# Mutating a minibinder against the exodeoxyribonuclease 7 small subunit

The target was the exodeoxyribonuclease 7 small subunit from Alphaproteobacteria.

Target sequence: MSDQTEMEKEISQMSFEQALEALEEIVDSLESGNVALEQSIQIYQRGNLLRLHCEAKLKDAQSKIEKITGEGDGGAGDGGAGDGENPGTEPLDIG

Starting binder: SEEERLERQLERAQRAFEEARERIRSSGGSSEEETEAFIRAASRFLRAATLRIKYLFLQRLSQ

In silico complex, binder last:
């Protein structure tokens, strides 16, 4: 139960580059085909959280770029929850 | 454009992943072939998302 919260905390502390590298390692692991389903689900959950973290950082960076160029409204930059790219924004529930 | 191509690739991978998840749910996950297909679809989804993330990041840096 608390493992997902600890995973989220760990990931929230990662830089974009750290999260992207970790995400690539997860994809490589899943593509290898040597991972049991239960472990694959856990690894996918981590990969999905890393994906969301990377996307949040890109959205925040785009918001800041829009302020510099005068294109955007310059919101808080936290738009990951419930946005149009929301597959897997919630904790995974396979059941 | 390259951005549009990556978005289409991601959308296709996401649909395939959702379909594979539904098949696993329907079958109870007992088939080794369906388990492999689910994992393959999940990996393709994350790969497509990773490629799009990298592209968008590099575009922002070159801005």
């Amino acid at each position: 139960m608390s493992d997902q919260t600890e995973m989220e905390k760990e990931i929230s502390q990662m830089s974009f580059e750290q999260a992207l590298e970790a995400l690539e390692e997860i994809v490589d692991s899943l593509e290898s085909g040597n991972v049991a389903l239960e472990q694959s689900i856990q690894i996918y959950q981590r990969g999905n959280l890393l994906r969301l973290h990377c996307e949040a950082k890109l959205k925040d960076a785009q918001s800041k770029i829009e302020k510099i160029t005068g294109e955007g409204d310059g919101g808080a930059g936290d738009g990951g929850a419930g946005d149009g790219e929301n597959p897997g924004t919630e904790p995974l529930d396979i059941g | 454009s390259e951005e549009e191509r990556l978005e289409r690739q991601l959308e296709r991978a996401q649909r395939a992943f959702e379909e594979a998840r539904e098949r696993i749910r329907s079958s109870g996950g007992s088939s080794e072939e369906e388990t492999e297909a689910f994992i393959r679809a999940a990996s393709r989804f994350l790969r497509a998302a990773t490629l799009r993330i990298k592209y968008l990041f590099l575009q922002r840096l070159s801005q």

All structures and binding outcomes here were computed, not measured.

## 1. Arg60Leu

Binder Arg60, on helix 2, packed against target Gln62 and hydrogen-bonded to it. With Arg60Leu, the binder was predicted to bind far more readily, and the mutation was kept. Leucine lost the hydrogen bond but reached target Ile65 as well as Gln62, suggesting that nonpolar packing mattered more here.

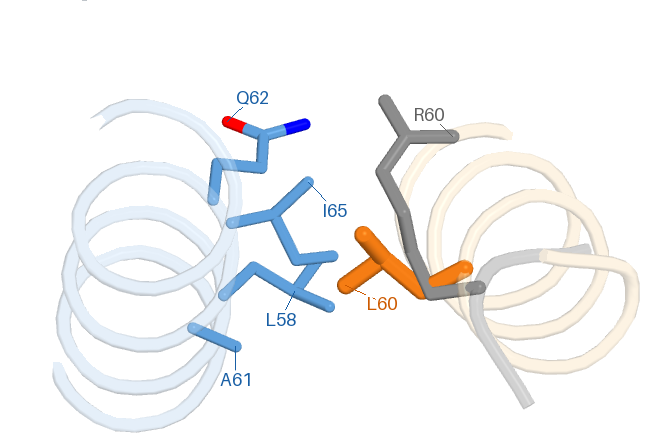
Arg60Leu, with the old side chain gray, the new one orange, and target Leu58, Ala61, Gln62 and Ile65 blue. Dashes in these pictures mark polar contacts in a single prediction; the text follows the consensus of the predictions, so the two can differ.

## 2. Glu11Tyr

Binder Glu11, on helix 1, had no lasting target contact. Predicted binding with Glu11Tyr roughly matched the best design so far, which stayed unchanged. Tyrosine did not engage the target either, which probably explained the result.

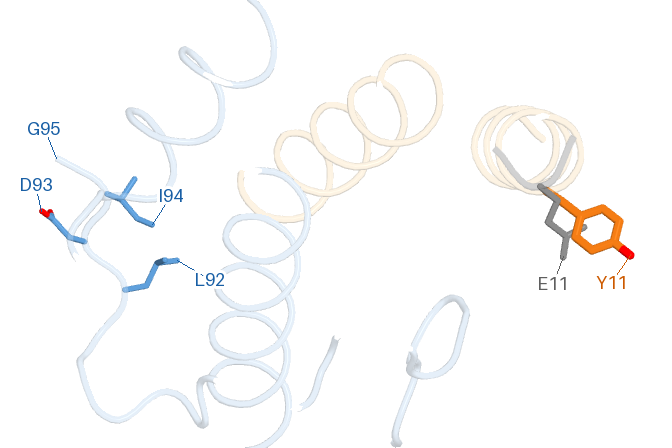
Glu11Tyr, with target Leu92, Asp93, Ile94 and Gly95.

## 3. Glu7Asn and Leu46Glu

Binder Glu7 made no stable target contact, while Leu46 rested on target Tyr44 and Gly47. In simulations, the candidate was predicted to bind far less favorably, and it was dropped. Asn7 stayed unengaged, and Glu46 added target Leu30 and a salt bridge to Arg51. The cost of burying a charge likely outweighed that bridge.

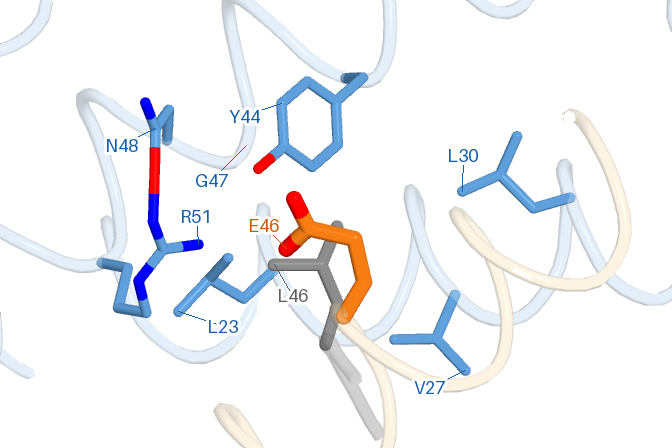
Leu46Glu, with target Leu30, Tyr44, Gly47 and Arg51.

## 4. Phe45Ala

Binder Phe45 lay against target Tyr44 and Arg51. With Phe45Ala present, the predicted hold stayed about the same, and the mutation was not adopted. Alanine lost those contacts while binder Ala42 met target Tyr44, so the ring appeared dispensable in this design.

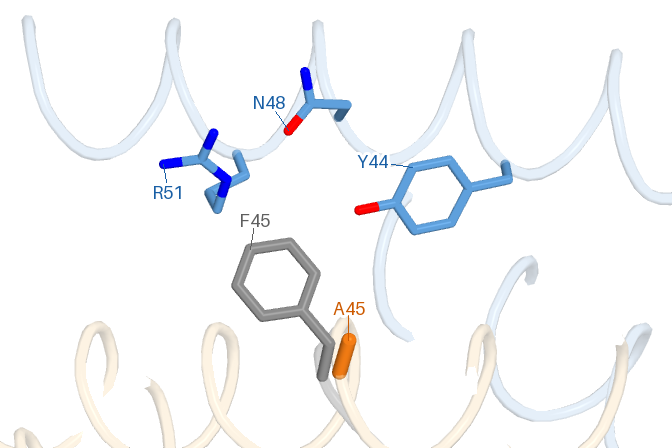
Phe45Ala, with target Tyr44, Asn48 and Arg51.

## 5. Arg47Gln and Leu60Glu

Binder Arg47 touched target Val27 and formed salt bridges with Asp28 and Glu31; Leu60 touched target Gln62 and Ile65. The mutated binder was predicted to bind far less readily and was discarded. Both new side chains only grazed the target. Lost nonpolar packing at position 60 was a plausible cause, though it was not isolated.

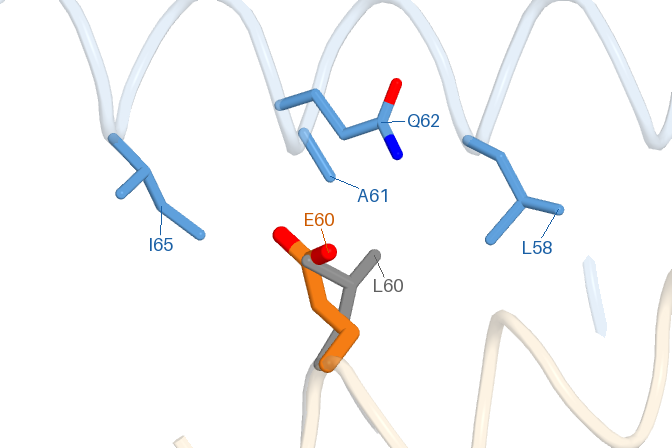
Leu60Glu, with target Ala61, Gln62 and Ile65.

## 6. Leu46Phe and Leu60Phe

Binder Leu46 contacted target Tyr44 and Gly47, and Leu60 contacted target Gln62 and Ile65. For this pair of mutations, modelled binding was looser, so both leucines stayed. Phe46 added target Leu23, Ile26, Leu30 and Asn48, and Phe60 added target Ala61. The rings may have crowded the interface, since binder Arg47 lost its bridge to target Asp28.

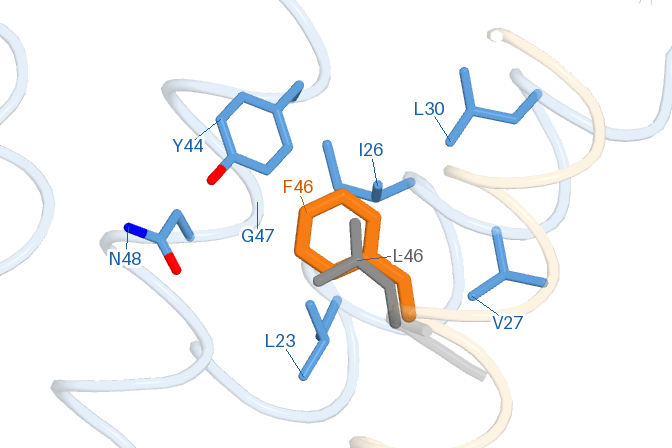
Leu46Phe, with target Leu23, Ile26, Leu30 and Tyr44.

## 7. Leu46Gln and Arg47Glu

Binder Leu46 sat on target Tyr44 and Gly47, while Arg47 paired with target Asp28 and Glu31. Computed binding was far less favorable, and the candidate was rejected. It could not be placed reliably on the target. A polar group at a nonpolar site and an acid facing acids could both have contributed.

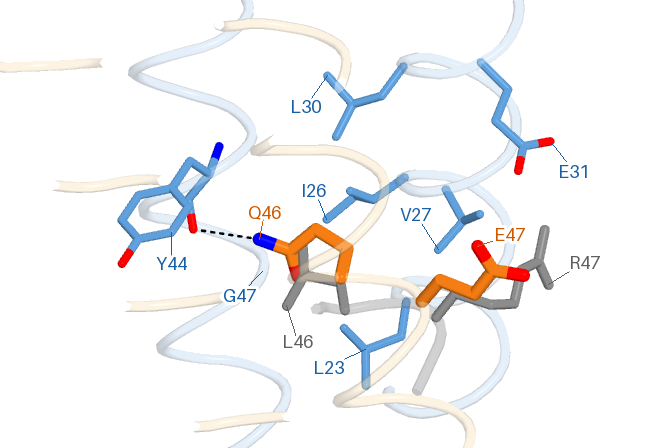
Leu46Gln and Arg47Glu, with target Val27, Glu31, Tyr44 and Gly47.

## 8. Phe38Leu and Phe57Ile

Binder Phe38 touched target Leu37 and Ile41, and Phe57 touched target Phe16 and Leu58. With both mutations present, the predicted hold loosened, and neither was kept. The smaller side chains retained those partners, but binder Ile39 and Ser43 lost target Leu30, hinting at a shift in packing.

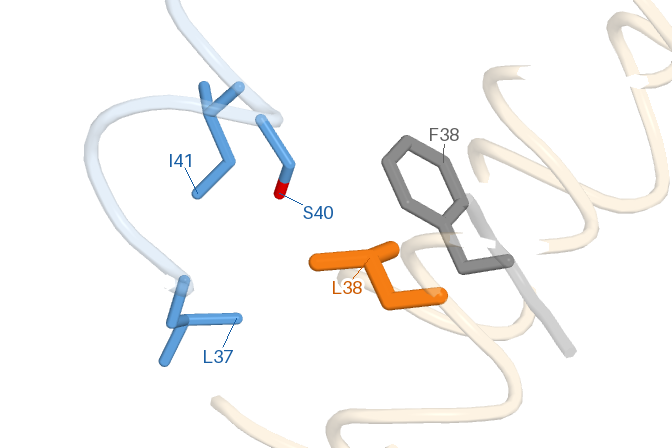
Phe38Leu, with target Leu37, Ser40 and Ile41.

## 9. Arg47Gln and Phe57Leu

Binder Arg47 engaged target Val27, Asp28 and Glu31, while Phe57 lay against target Phe16 and Leu58. The binder was now predicted to bind more readily, and both mutations were carried forward. Gln47 kept target Val27 without the salt bridges, Leu57 kept the ring's partners, and binder Ala42 gained target Tyr44. The bridges seemed unnecessary, but neither mutation could be credited alone.

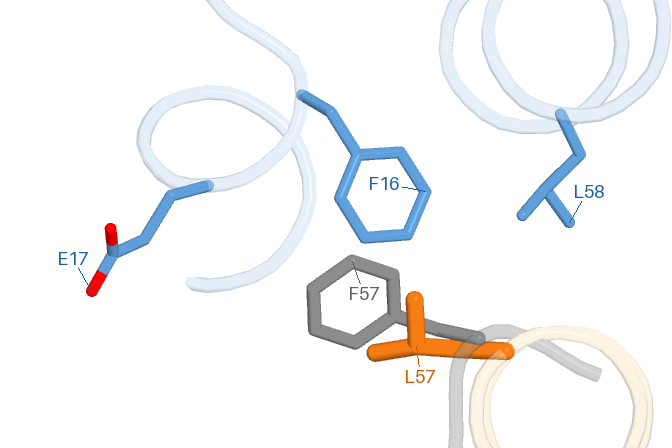
Phe57Leu, with target Phe16, Glu17 and Leu58.

## 10. Phe38Pro and Ser43Asn

Binder Phe38 covered target Leu37, Ser40 and Ile41, and Ser43 touched target Leu30. This candidate was predicted to bind far more loosely and was set aside. Asn43 still met target Leu30, but Pro38 kept only target Leu37. Proline lacks a backbone hydrogen-bond donor and may also have distorted helix 2.

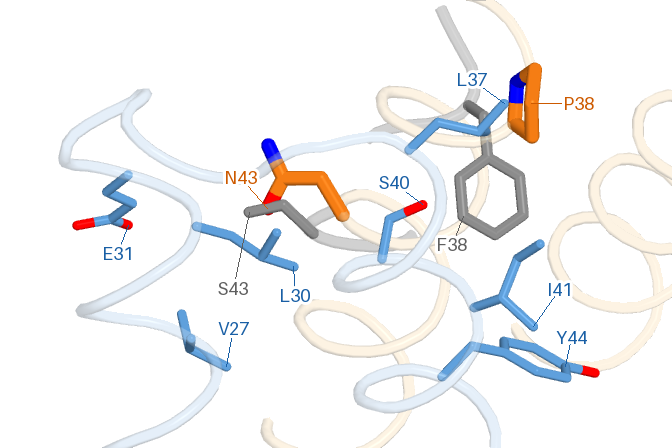
Phe38Pro and Ser43Asn, with target Leu30, Leu37, Ser40 and Ile41.

## 11. Ser43Leu and Gln47Asp

Binder Ser43 and Gln47 touched target Leu30 and Val27, respectively. Simulations predicted far less favorable binding, and the candidate was dropped. No dependable binding arrangement emerged. Leucine may have been too bulky, or aspartate may have been repelled by target Asp28 and Glu31.

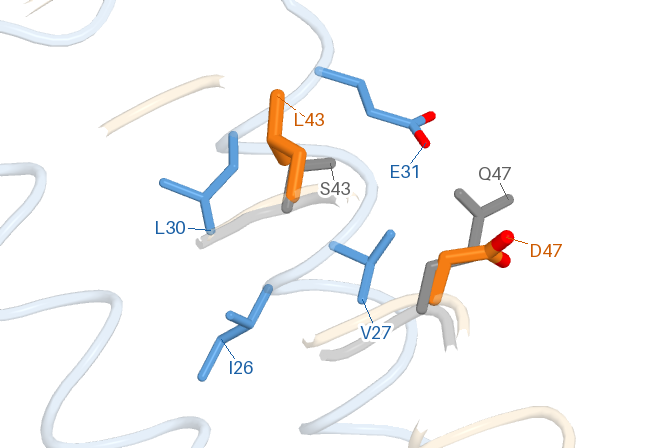
Ser43Leu and Gln47Asp superimposed on the earlier design's pose, with target Val27, Leu30 and Glu31.

## 12. Ser43Tyr and Ile53Val

Binder Ser43 touched target Leu30, while Ile53 nestled among target Phe16, Arg51, Cys54, Glu55 and Leu58. With these mutations, the computed hold loosened greatly, and neither was retained. Tyr43 added target Val27 and Glu31, but Val53 kept only target Phe16 and Cys54. Underfilling at position 53, crowding at 43, or both were likely responsible.

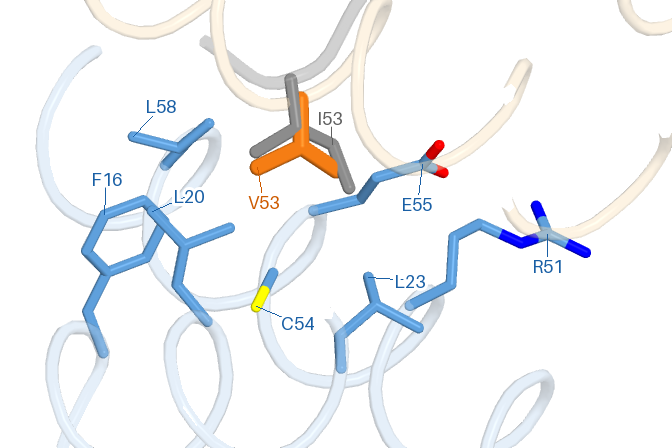
Ile53Val, with target Phe16, Arg51, Cys54, Glu55 and Leu58.

## 13. Thr50Trp

Binder Thr50 only brushed target Leu20, Leu23, Glu24 and Val27. Carrying Thr50Trp, the binder was predicted to bind less readily, so threonine stayed. Tryptophan packed against target Leu20, Leu23 and Glu24, but binder Lys54 lost its salt bridge to that glutamate, probably a poor exchange.

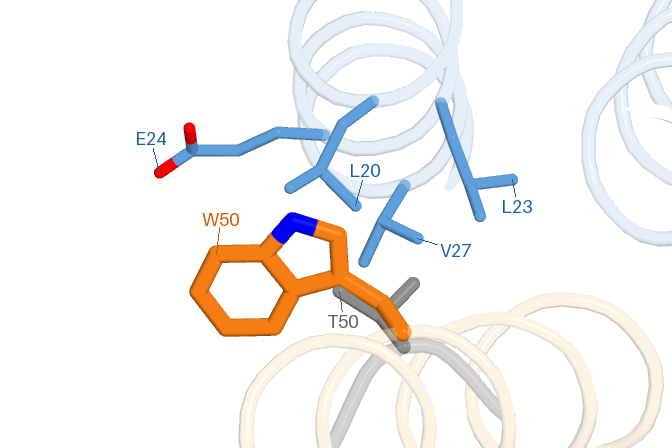
Thr50Trp, with target Leu20, Leu23, Glu24 and Val27.

## 14. Lys54Tyr

Binder Lys54 lay on target Leu20 and formed a salt bridge with target Glu24. For Lys54Tyr, modelled binding was far looser, and lysine was retained. Tyrosine touched both residues and hydrogen-bonded to the glutamate, but a neutral partner apparently could not replace the charge pair.

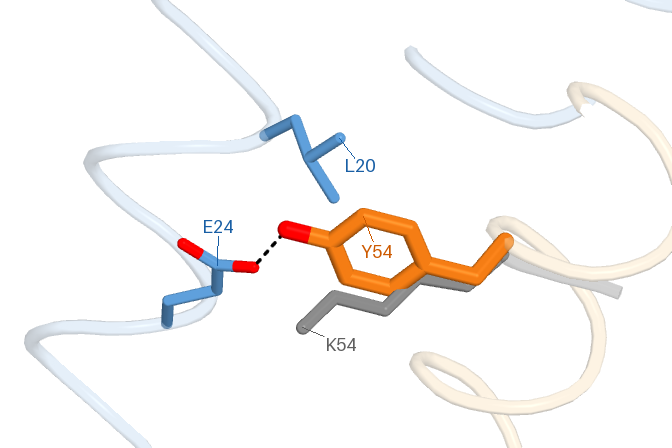
Lys54Tyr, with target Leu20 and Glu24.

## 15. Gln47Asn and Leu60Met

Binder Gln47 touched target Val27, and Leu60 touched target Gln62 and Ile65. In simulations, the candidate was predicted to bind about as favorably as the best design so far, which it did not replace. Those contacts persisted and Met60 added target Ala61, suggesting that similar chemistry was tolerated at both positions.

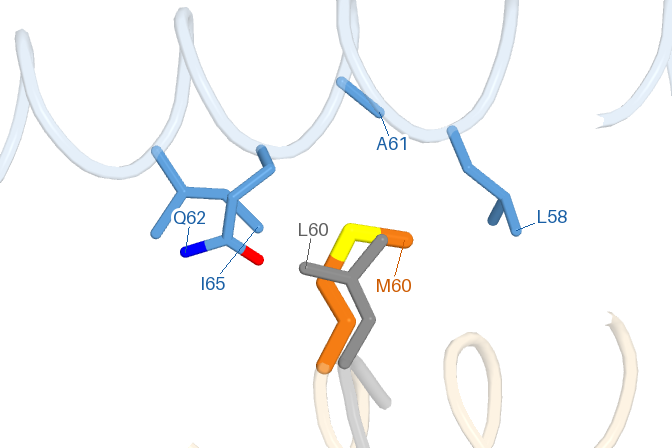
Leu60Met, with target Ala61, Gln62 and Ile65.

## 16. Phe38Met and Leu46Phe

Binder Phe38 contacted target Leu37, Ser40 and Ile41; Leu46 contacted target Leu23, Tyr44 and Gly47. With both replaced, the predicted hold weakened, and the candidate was discarded. Met38 kept only target Leu37, while Phe46 added target Ile26, Leu30 and Asn48. Lost coverage at 38 or excess bulk at 46 could have been the cause.

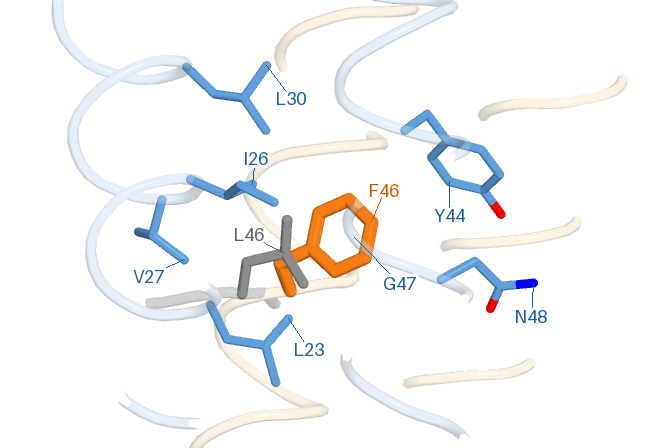
Leu46Phe, with target Ile26, Leu30, Tyr44 and Asn48.

## 17. Phe17Leu and Phe45Leu

Binder Phe17, on helix 1, and Phe45 both touched target Tyr44, and Phe45 also reached target Arg51. The mutated binder was predicted to bind less readily and was not kept. Both leucines met the tyrosine, but Leu45 missed the arginine. The earlier tolerance of Phe45Ala pointed tentatively to position 17, or to losing both rings together.

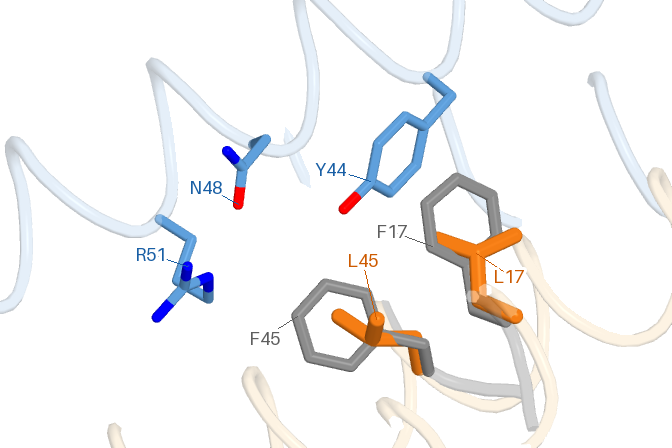
Phe17Leu and Phe45Leu, with target Tyr44, Asn48 and Arg51.

## 18. Gln47Lys and Ala49Pro

Binder Gln47 and Ala49 rested on target Val27 and Arg51, respectively. This candidate was predicted to bind far more loosely and was rejected. Its placement on the target was uncertain. Proline within helix 2 was the likelier cause, since position 47 had previously accommodated a positive charge.

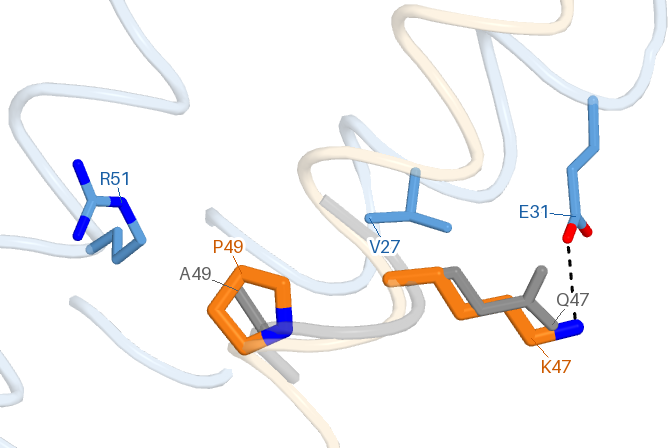
Gln47Lys and Ala49Pro, with target Val27, Glu31 and Arg51.

## 19. Gln9Arg and Phe38Tyr

Binder Gln9, on helix 1, had no persistent target contact, while Phe38 covered target Leu37, Ser40 and Ile41. In simulations, the candidate was predicted to bind more favorably, and both mutations were kept. Arg9 remained unengaged, Tyr38 kept the same partners, and binder Gln63 gained a hydrogen bond to target Gln62. These contacts did not reveal which mutation helped.

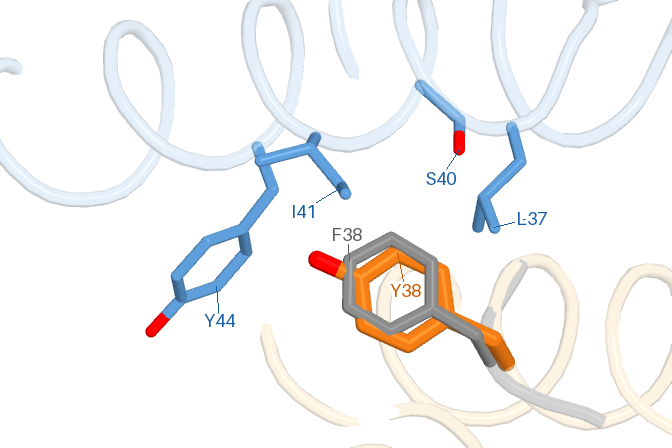
Phe38Tyr, with target Leu37, Ser40, Ile41 and Tyr44.

## Final design and what the predictions favored

Candidate 19 was the best overall, predicted to bind far better than the starting binder, with a confidently modelled interface. It carried Gln9Arg, Phe38Tyr, Arg47Gln, Phe57Leu and Arg60Leu.

Final binder: SEEERLERRLERAQRAFEEARERIRSSGGSSEEETEAYIRAASRFLQAATLRIKYLLLQLLSQ

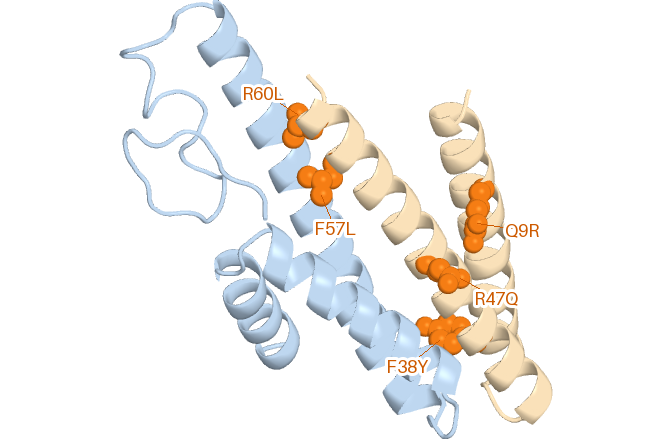
The final complex, with the target pale blue, the binder pale orange and the mutated side chains as orange spheres.

The predictions favored a largely nonpolar face on binder helix 2. Single mutations gave the clearest evidence: leucine at 60 against target Ile65, and lysine at 54 paired with target Glu24. Paired mutations suggested an aromatic ring at 38 over target Leu37 and Ile41, phenylalanine at 17 and leucine at 46 against target Tyr44, and isoleucine at 53 and leucine at 57 against target Phe16 and Leu58. A neutral amide sufficed at binder position 47, and small side chains suited 43 and 50.

The predictions disfavored tryptophan at 50 and tyrosine at 54, along with candidates carrying proline in helix 2, acids at 46, 47 or 60, or glutamine or phenylalanine at 46. Larger side chains often touched more of the target without improving predicted binding, so fit appeared to matter more than reach.